Designing a minibinder for a Sphingopyxis NTF2 family protein

The target is a nuclear transport factor 2 family protein from an unclassified Sphingopyxis, possibly one domain of it. Its site combines a largely nonpolar helical surface with neighbouring loops.

Target sequence: MTKDQIFEKIQDVIAARKDRDRERLKLLVAEGATYRVAAEDGSLPGFPVEDDDVGTAIDKLINLIDYGKVTYAIPIVDGLRATVVIKVEATSKGVPHDLRLCGMWEFDADGRAISLTEYTDTAAMRDWLTRAAGAAAGVPVPQDNLETVAAP

The 66-residue starting binder: MPNWSPRDRRKADALKEVLERYGITDPKVRIAFARAYLDIVGASDAMLDAAEKLETDDELERFLSQ

The two are predicted to dock like this:
């Protein structure tokens, strides 16, 4: 596969993800593929965790996070492996967030995705998902203040 | 109540930290928030089913400590 073909496959997967197109994702993603968000202990606890059933992980992500506009930065491609940064206008439980993901992709020889690890600001993602949980429960959750609290 | 898998246990620990950090104090609100949080972070069906049965703050604390 050429570099342009690998990047087209990445865009196809993300478009299918955005469209919540489970059937197309099954064609684009190999059985036994792995997906995870790279997080340190406790910062974003196993969400979604590495799983034998990538279909379950896809279903959970589609139900939890809506993708709006996606913007691609310049990809780096080396053979069947690629790194690409995306910006996603995302929404969870009505709470919007500008989600920035650095994805490390691997494809098989048939052009199906076999591995994706996403790196992100785990503190921002945790705060966003906490606000989303608050919205779903009908509870206002204060934004974690990035400016210093005036007094302890 | 069953012991949580390592994955679900990490989610319980994160939830405990969030409840403390953001000052959610009303027991009914804490239980409602816990259910929503665990759903959002992709807790197992077994954990979600157990969370749906929570009625008291003591039950929530035991739930989170497994």
């Amino acid at each position: 596969m050429t570099k342009d073909q690998i990047f087209e496959k990445i865009q196809d997967v993300i478009a299918a993800r955005k469209d919540r197109d489970r059937e197309r994702l099954k064609l684009l993603v190999a059985e036994g593929a792995t997906y995870r968000v790279a997080a340190e202990d406790g910062s974003l606890p196993g969400f979604p965790v590495e799983d034998d059933d990538v279909g379950t992980a896809i279903d959970k992500l589609i139900n939890l996070i809506d993708y709006g506009k996606v913007t691609y930065a310049i990809p780096i491609v080396d053979g069947l492996r690629a790194t690409v940064v995306i910006k996603v206008e995302a929404t969870s439980k009505g709470v919007p967030h500008d989600l920035r993901l650095c994805g490390m992709w691997e494809f098989d020889a048939d052009g199906r995705a076999i591995s994706l690890t996403e790196y992100t600001d785990t503190a921002a993602m945790r705060d966003w998902l906490t606000r989303a949980a608050g919205a779903a429960a009908g509870v206002p959750v204060p934004q974690d203040n990035l400016e210093t609290v005036a007094a302890p | 109540m069953p012991n949580w898998s390592p994955r679900d246990r990490r989610k319980a620990d994160a939830l405990k930290e969030v409840l403390e950090r953001y000052g959610i104090t009303d027991p009914k609100v804490r239980i409602a928030f816990a259910r929503a949080y665990l759903d959002i972070v992709g807790a197992s069906d077994a954990m979600l089913d157990a969370a749906e049965k929570l009625e008291t703050d003591d039950e929530l604390e035991r739930f989170l400590s497994q």

All structures and outcomes here are model predictions, so experiments might show different effects on binding. Each round makes substitutions in the template, the best design so far.

1. Q: Binder Val41, in helix 2, only grazes target Phe47. What happens when it becomes Phe? A: Predicted affinity is much higher, and this becomes the template. The ring lies against target Pro45 and Leu129, probably covering nonpolar surface that valine cannot reach. Binder Arg21 also ends its close approach to the like-charged target Arg126.

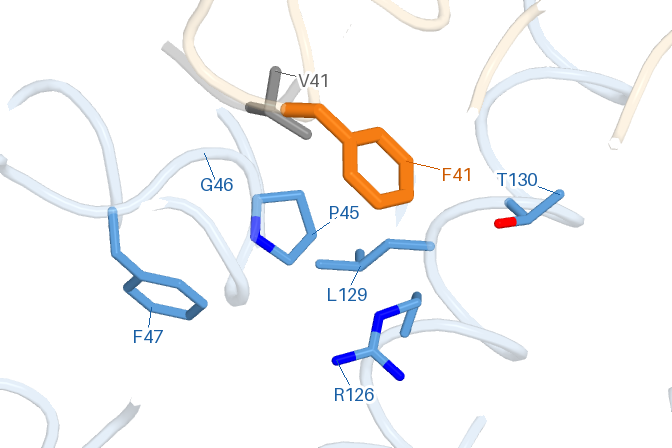
Val41 to Phe near target Pro45, Phe47 and Leu129, with the old side chain gray, the new one orange and target residues blue. In every panel, a dashed line is a polar contact in that particular model; a bond that most other predictions lack is treated as absent in the text.

2. Q: Binder Tyr37, also in helix 2, rests on target Ala133. How does Tyr37 to Leu fare? A: It is predicted to be very damaging. No reliable bound arrangement emerges, so new contacts cannot be read. Perhaps a branched side chain cannot replace the ring's broad face.

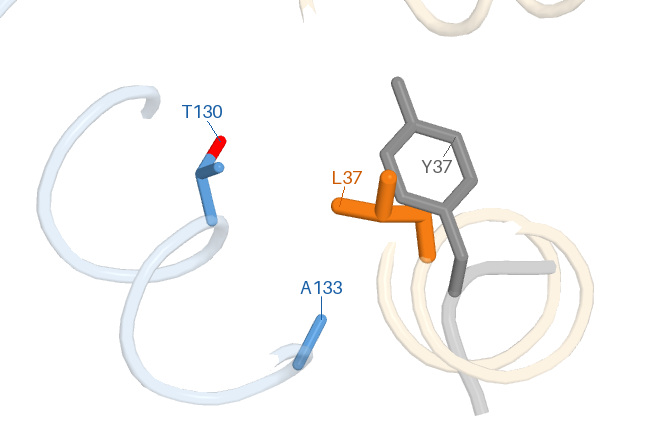
Tyr37 to Leu, with target Thr130 and Ala133.

3. Q: Binder Arg21, in helix 1, now has no consistent contact with the target. What does reversing its charge, Arg21 to Asp, do? A: Predicted affinity decreases. Aspartate finds no steady partner either, so contacts do not explain the result, though it is generally a poorer helix former.

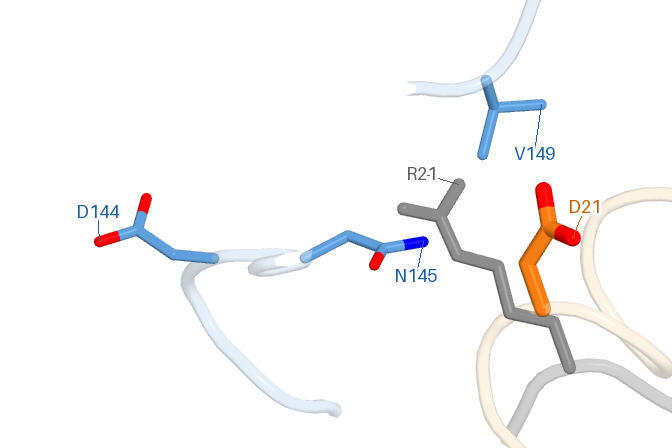
Arg21 to Asp, with target Asp144, Asn145 and Val149.

4. Q: Binder Ile40, in helix 2, nestles among target Leu64, Lys93, Leu129, Ala132 and Ala133. What follows from Ile40 to Leu? A: The modelled interaction gets much weaker. Leucine keeps four partners but loses Leu129. Since the two side chains are isomers, the pocket seems sensitive to where the branch falls.

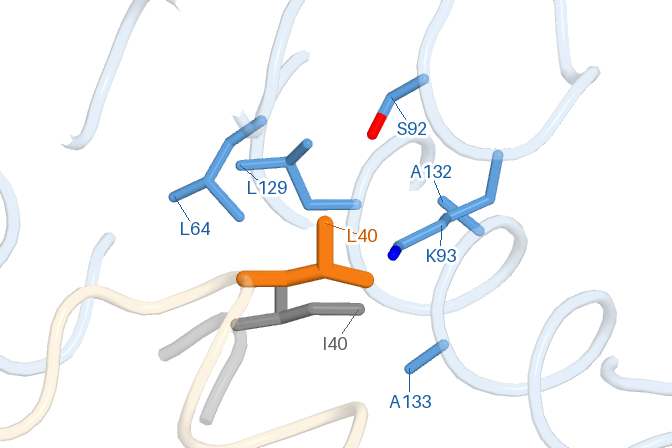
Ile40 to Leu among target Leu64, Lys93, Leu129, Ala132 and Ala133.

5. Q: Binder Ala36, in helix 2, sits against target Ala133. What is the effect of Ala36 to Met? A: The substitution is predicted to be very harmful. The model cannot place this binder with confidence. The two helices probably approach too closely here to admit a long side chain.

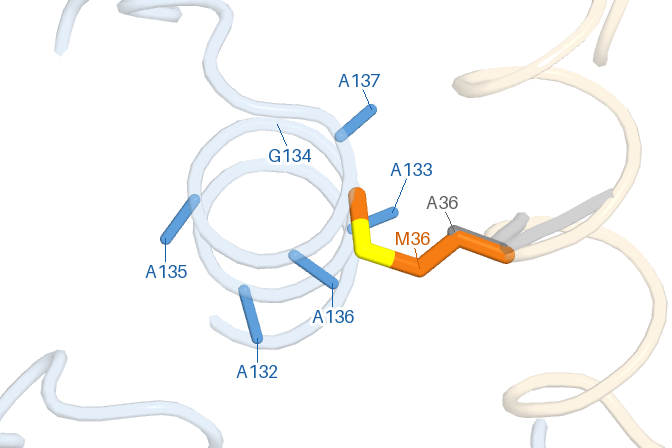
Ala36 to Met, laid onto the earlier design's pose, beside target Ala132, Ala133 and Ala136.

6. Q: At the same contact with target Ala133, what about binder Ala36 to Ser? A: Predicted affinity is lower. Serine keeps the contact and adds a hydrogen bond to the Ala133 backbone. That bond may not repay the cost of taking a hydroxyl out of water, suggesting that this spot prefers something both small and nonpolar.

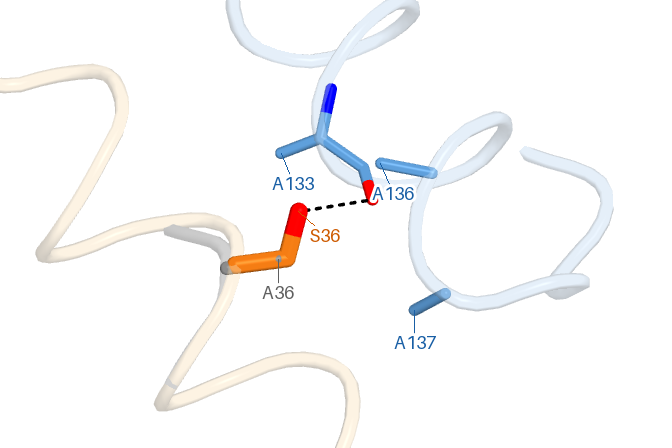
Ala36 to Ser, with target Ala133, Ala136 and Ala137.

7. Q: Binder Lys11, in helix 1, has no lasting target partner. How does Lys11 to Ser turn out? A: The modelled interaction gets weaker. Serine just brushes target Pro45 and Gly46, while binder Arg7 gains contact with Gly46. These contacts offer no clear explanation; losing positive charge near an acidic loop may matter.

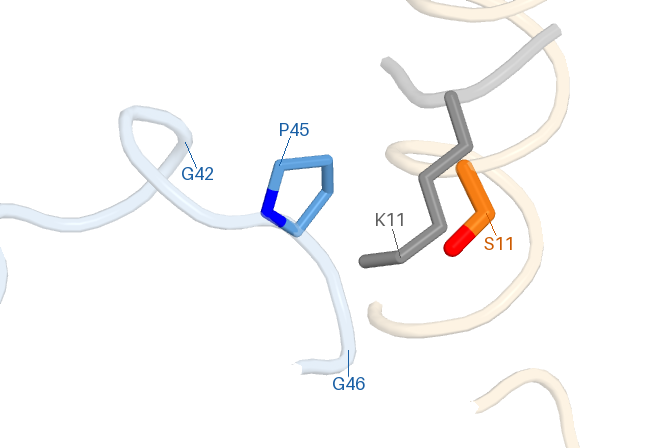
Lys11 to Ser, with target Gly42, Pro45 and Gly46.

8. Q: Binder Phe41 lies on target Pro45 and Leu129. What does Phe41 to Met bring? A: Predicted affinity decreases. Methionine keeps Leu129 but trades Pro45 for Leu44. Being nonpolar is apparently not enough, and a rigid, flat ring may suit this surface better than a flexible chain.

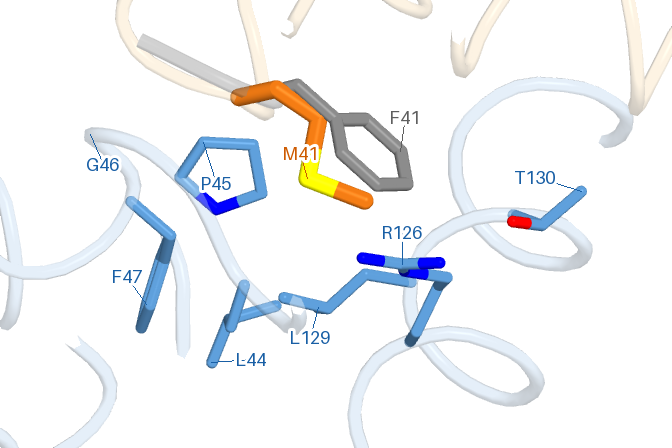
Phe41 to Met, with target Leu44, Pro45 and Leu129.

9. Q: Binder Arg7, in helix 1, paired with target Asp51 at the start but has no steady contact in the template. Binder Val29, in helix 2, touches target Val139. What do Arg7 to Lys and Val29 to Asp do together? A: The pair is predicted to be advantageous, and both join Phe41 in the new template. Lys7 forms a salt bridge with Asp51, and Asp29 still touches Val139. The bridge is a plausible reason, but neither substitution is tested alone, so the credit cannot be divided.

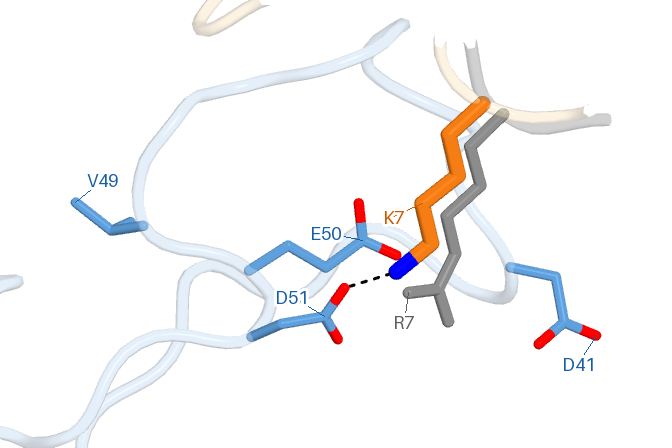
Arg7 to Lys, with target Asp41, Val49, Glu50 and Asp51.

10. Q: In this template, binder Lys11 touches target Gly46, and binder Phe41 rests on target Leu129. What comes of Lys11 to Asn with Phe41 to Tyr? A: Predicted affinity is lower. Tyr41 reaches target Leu44, Pro45 and Phe47 as well as Leu129, while Asn11 only skims Pro45 and Gly46. Binder Arg10 gains a salt bridge with target Glu50, but the Lys7 bridge disappears, as do contacts from binder Tyr22 and Ile24 to target Pro142 and Val139. These losses may outweigh the gains, and either substitution could be responsible.

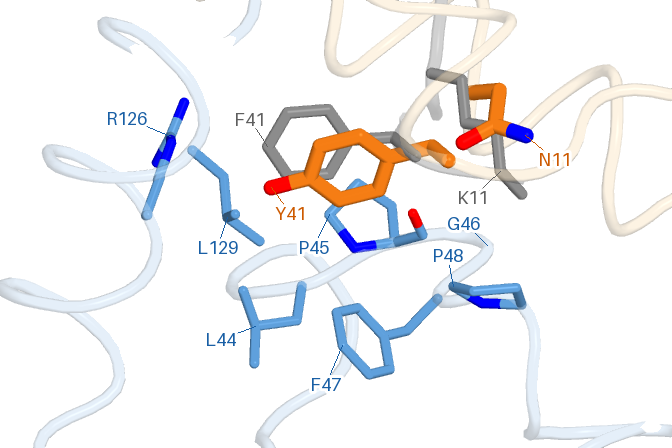
Phe41 to Tyr and Lys11 to Asn, with target Leu44, Pro45, Gly46, Phe47 and Leu129.

11. Q: Binder Ile40 still occupies the pocket running from target Leu64 and Lys93 to Leu129, Ala132 and Ala133. What happens with Ile40 to Arg? A: The modelled interaction becomes far weaker. Arginine hydrogen bonds to target Ser92 but loses Leu129 and Ala132. It also brings its charge close to Lys93, so repulsion probably compounds the poorer fit.

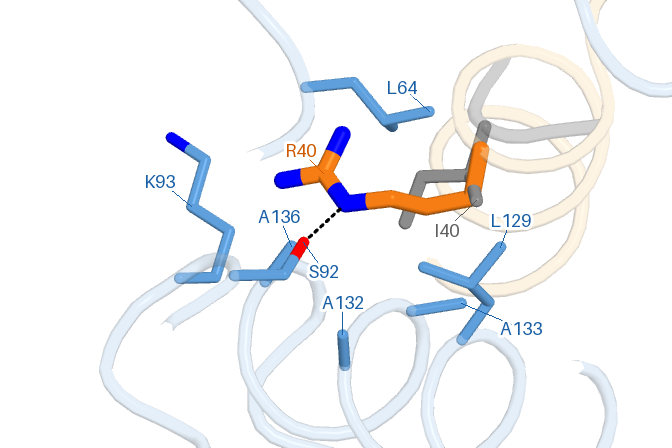
Ile40 to Arg, with target Leu64, Ser92, Lys93, Leu129 and Ala132.

12. Q: Binder Lys7 pairs with target Asp51, and binder Phe41 meets target Leu129. How do Lys7 to His and Phe41 to Gln fare together? A: Predicted affinity falls sharply, and no trustworthy placement is found. Histidine is mostly uncharged and glutamine is polar, so a salt bridge and a nonpolar contact may both be lost. This round cannot separate their effects.

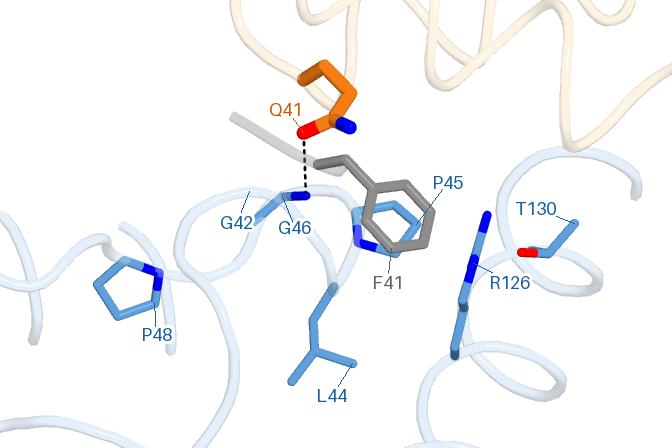
Phe41 to Gln, with target Leu44, Pro45, Gly46 and Arg126.

13. Q: Binder Tyr22, in helix 1, covers target Val141 and Pro142, while binder Phe41 touches target Leu129. What results from Tyr22 to Leu with Phe41 to Pro? A: The combination is predicted to be highly damaging. Leu22 keeps only Val141, and Pro41 lands on target Phe47, Lys60 and Leu64. Binder Tyr37 leaves Ala133, and binder Ile40 leaves Leu64 and Lys93. Proline may distort helix 2 and shift the binder, although the smaller residue at 22 could contribute.

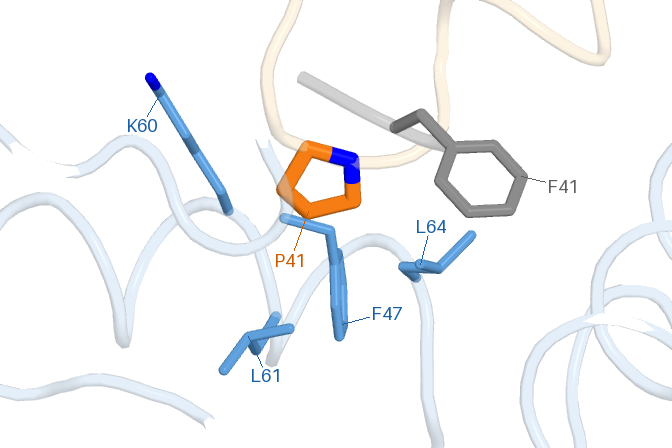
Phe41 to Pro, with the old binder laid onto the new pose, near target Phe47, Lys60 and Leu64.

14. Q: What if binder Ile40, in its pocket beside target Leu64 and Leu129, becomes Ala? A: Predicted affinity is far lower. Alanine makes only glancing contact with target Pro45, Gly46 and Ala133, and binder Tyr37 loses its hold on Ala133. Isoleucine's bulk likely helps seat the whole helix.

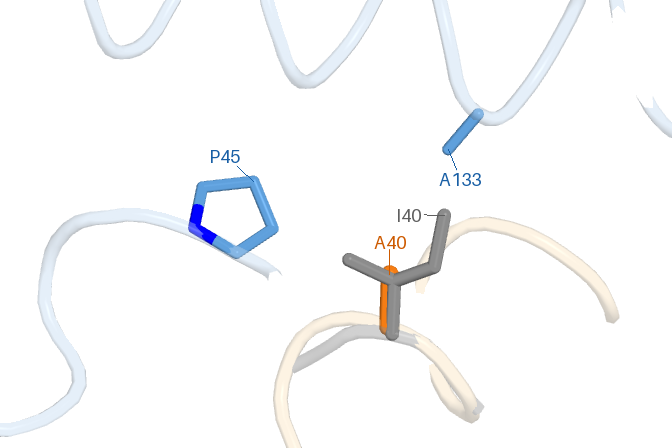
Ile40 to Ala, with the old binder laid onto the new pose, near target Pro45 and Ala133.

15. Q: Binder Ile40 has the same target partners as in round 4. How does Ile40 to Leu behave now that Lys7 and Asp29 are present? A: It is predicted to be harmful, though less severely than before. Leucine again misses target Leu129, supporting the idea that shape matters. Elsewhere, binder Lys7 switches from target Asp51 to Asp52, and binder Tyr22 trades Pro142 for a hydrogen bond with Asp127.

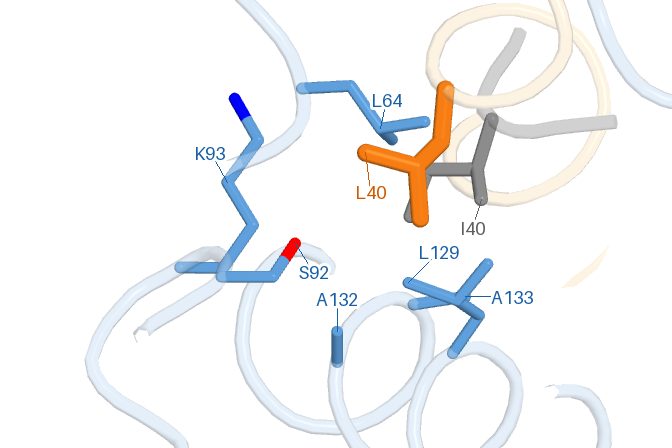
Ile40 to Leu, with target Leu64, Lys93, Leu129, Ala132 and Ala133.

16. Q: Binder Phe41 sits on target Leu129. What does Phe41 to Gln do by itself? A: The modelled interaction gets weaker. Glutamine loses Leu129 and merely brushes the target loop from Pro45 to Pro48, likely because an amide suits this nonpolar patch poorly. The decline is milder than in round 12, suggesting that Lys7 to His added to the damage there.

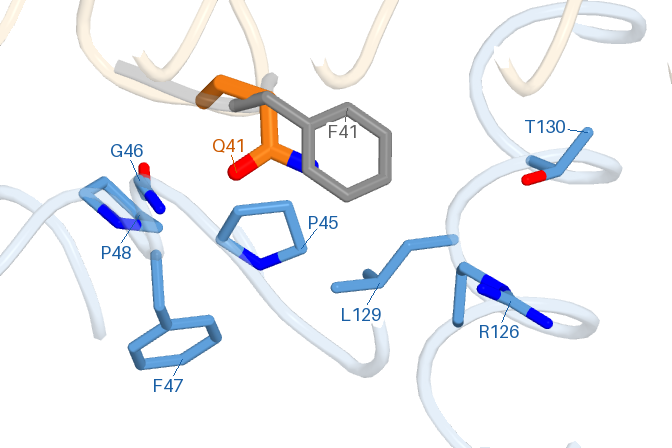
Phe41 to Gln, with target Pro45, Gly46, Phe47, Pro48 and Leu129.

The best design comes from round 9 and carries Arg7 to Lys, Val29 to Asp and Val41 to Phe. Its predicted affinity is much higher than the starting binder's, and its interface is modelled with confidence.

Final sequence: MPNWSPKDRRKADALKEVLERYGITDPKDRIAFARAYLDIFGASDAMLDAAEKLETDDELERFLSQ

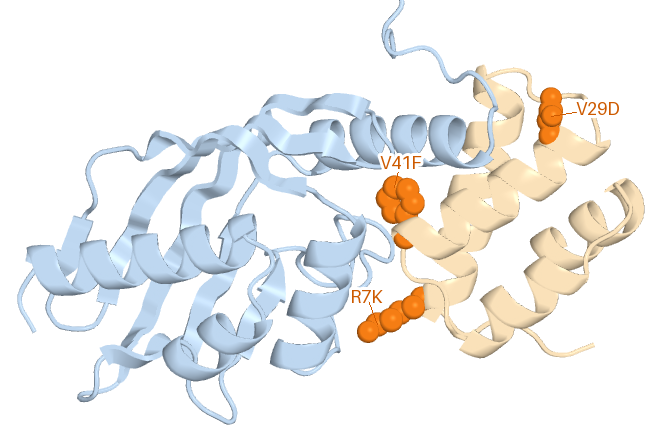
The whole final complex, with the target pale blue, the binder pale orange and side chains that differ from the start as orange spheres.

The predictions favor a binder whose helix 2 fits closely against the target surface around Leu129 and Ala133. That means a small nonpolar Ala at binder position 36, an aromatic Tyr at 37, Ile at 40 to fill the pocket, and Phe at 41 to cover Leu129. Binder Val18, Tyr22, Ile24 and Phe33 extend the modelled packing across target Thr130, Gly134, Val139, Val141 and Pro142, though none is tested alone. At the edges, the predictions favor keeping Lys11 and Arg21, and using Lys7, facing target Asp51, together with Asp29.

They disfavor bulk or a hydroxyl at binder position 36, leucine at 37, and flexible or polar replacements at 41. At 40, they disfavor shrinking the side chain, moving its branch or placing a positive charge beside target Lys93. In these models, an added hydrogen bond does not make up for disturbing the nonpolar fit.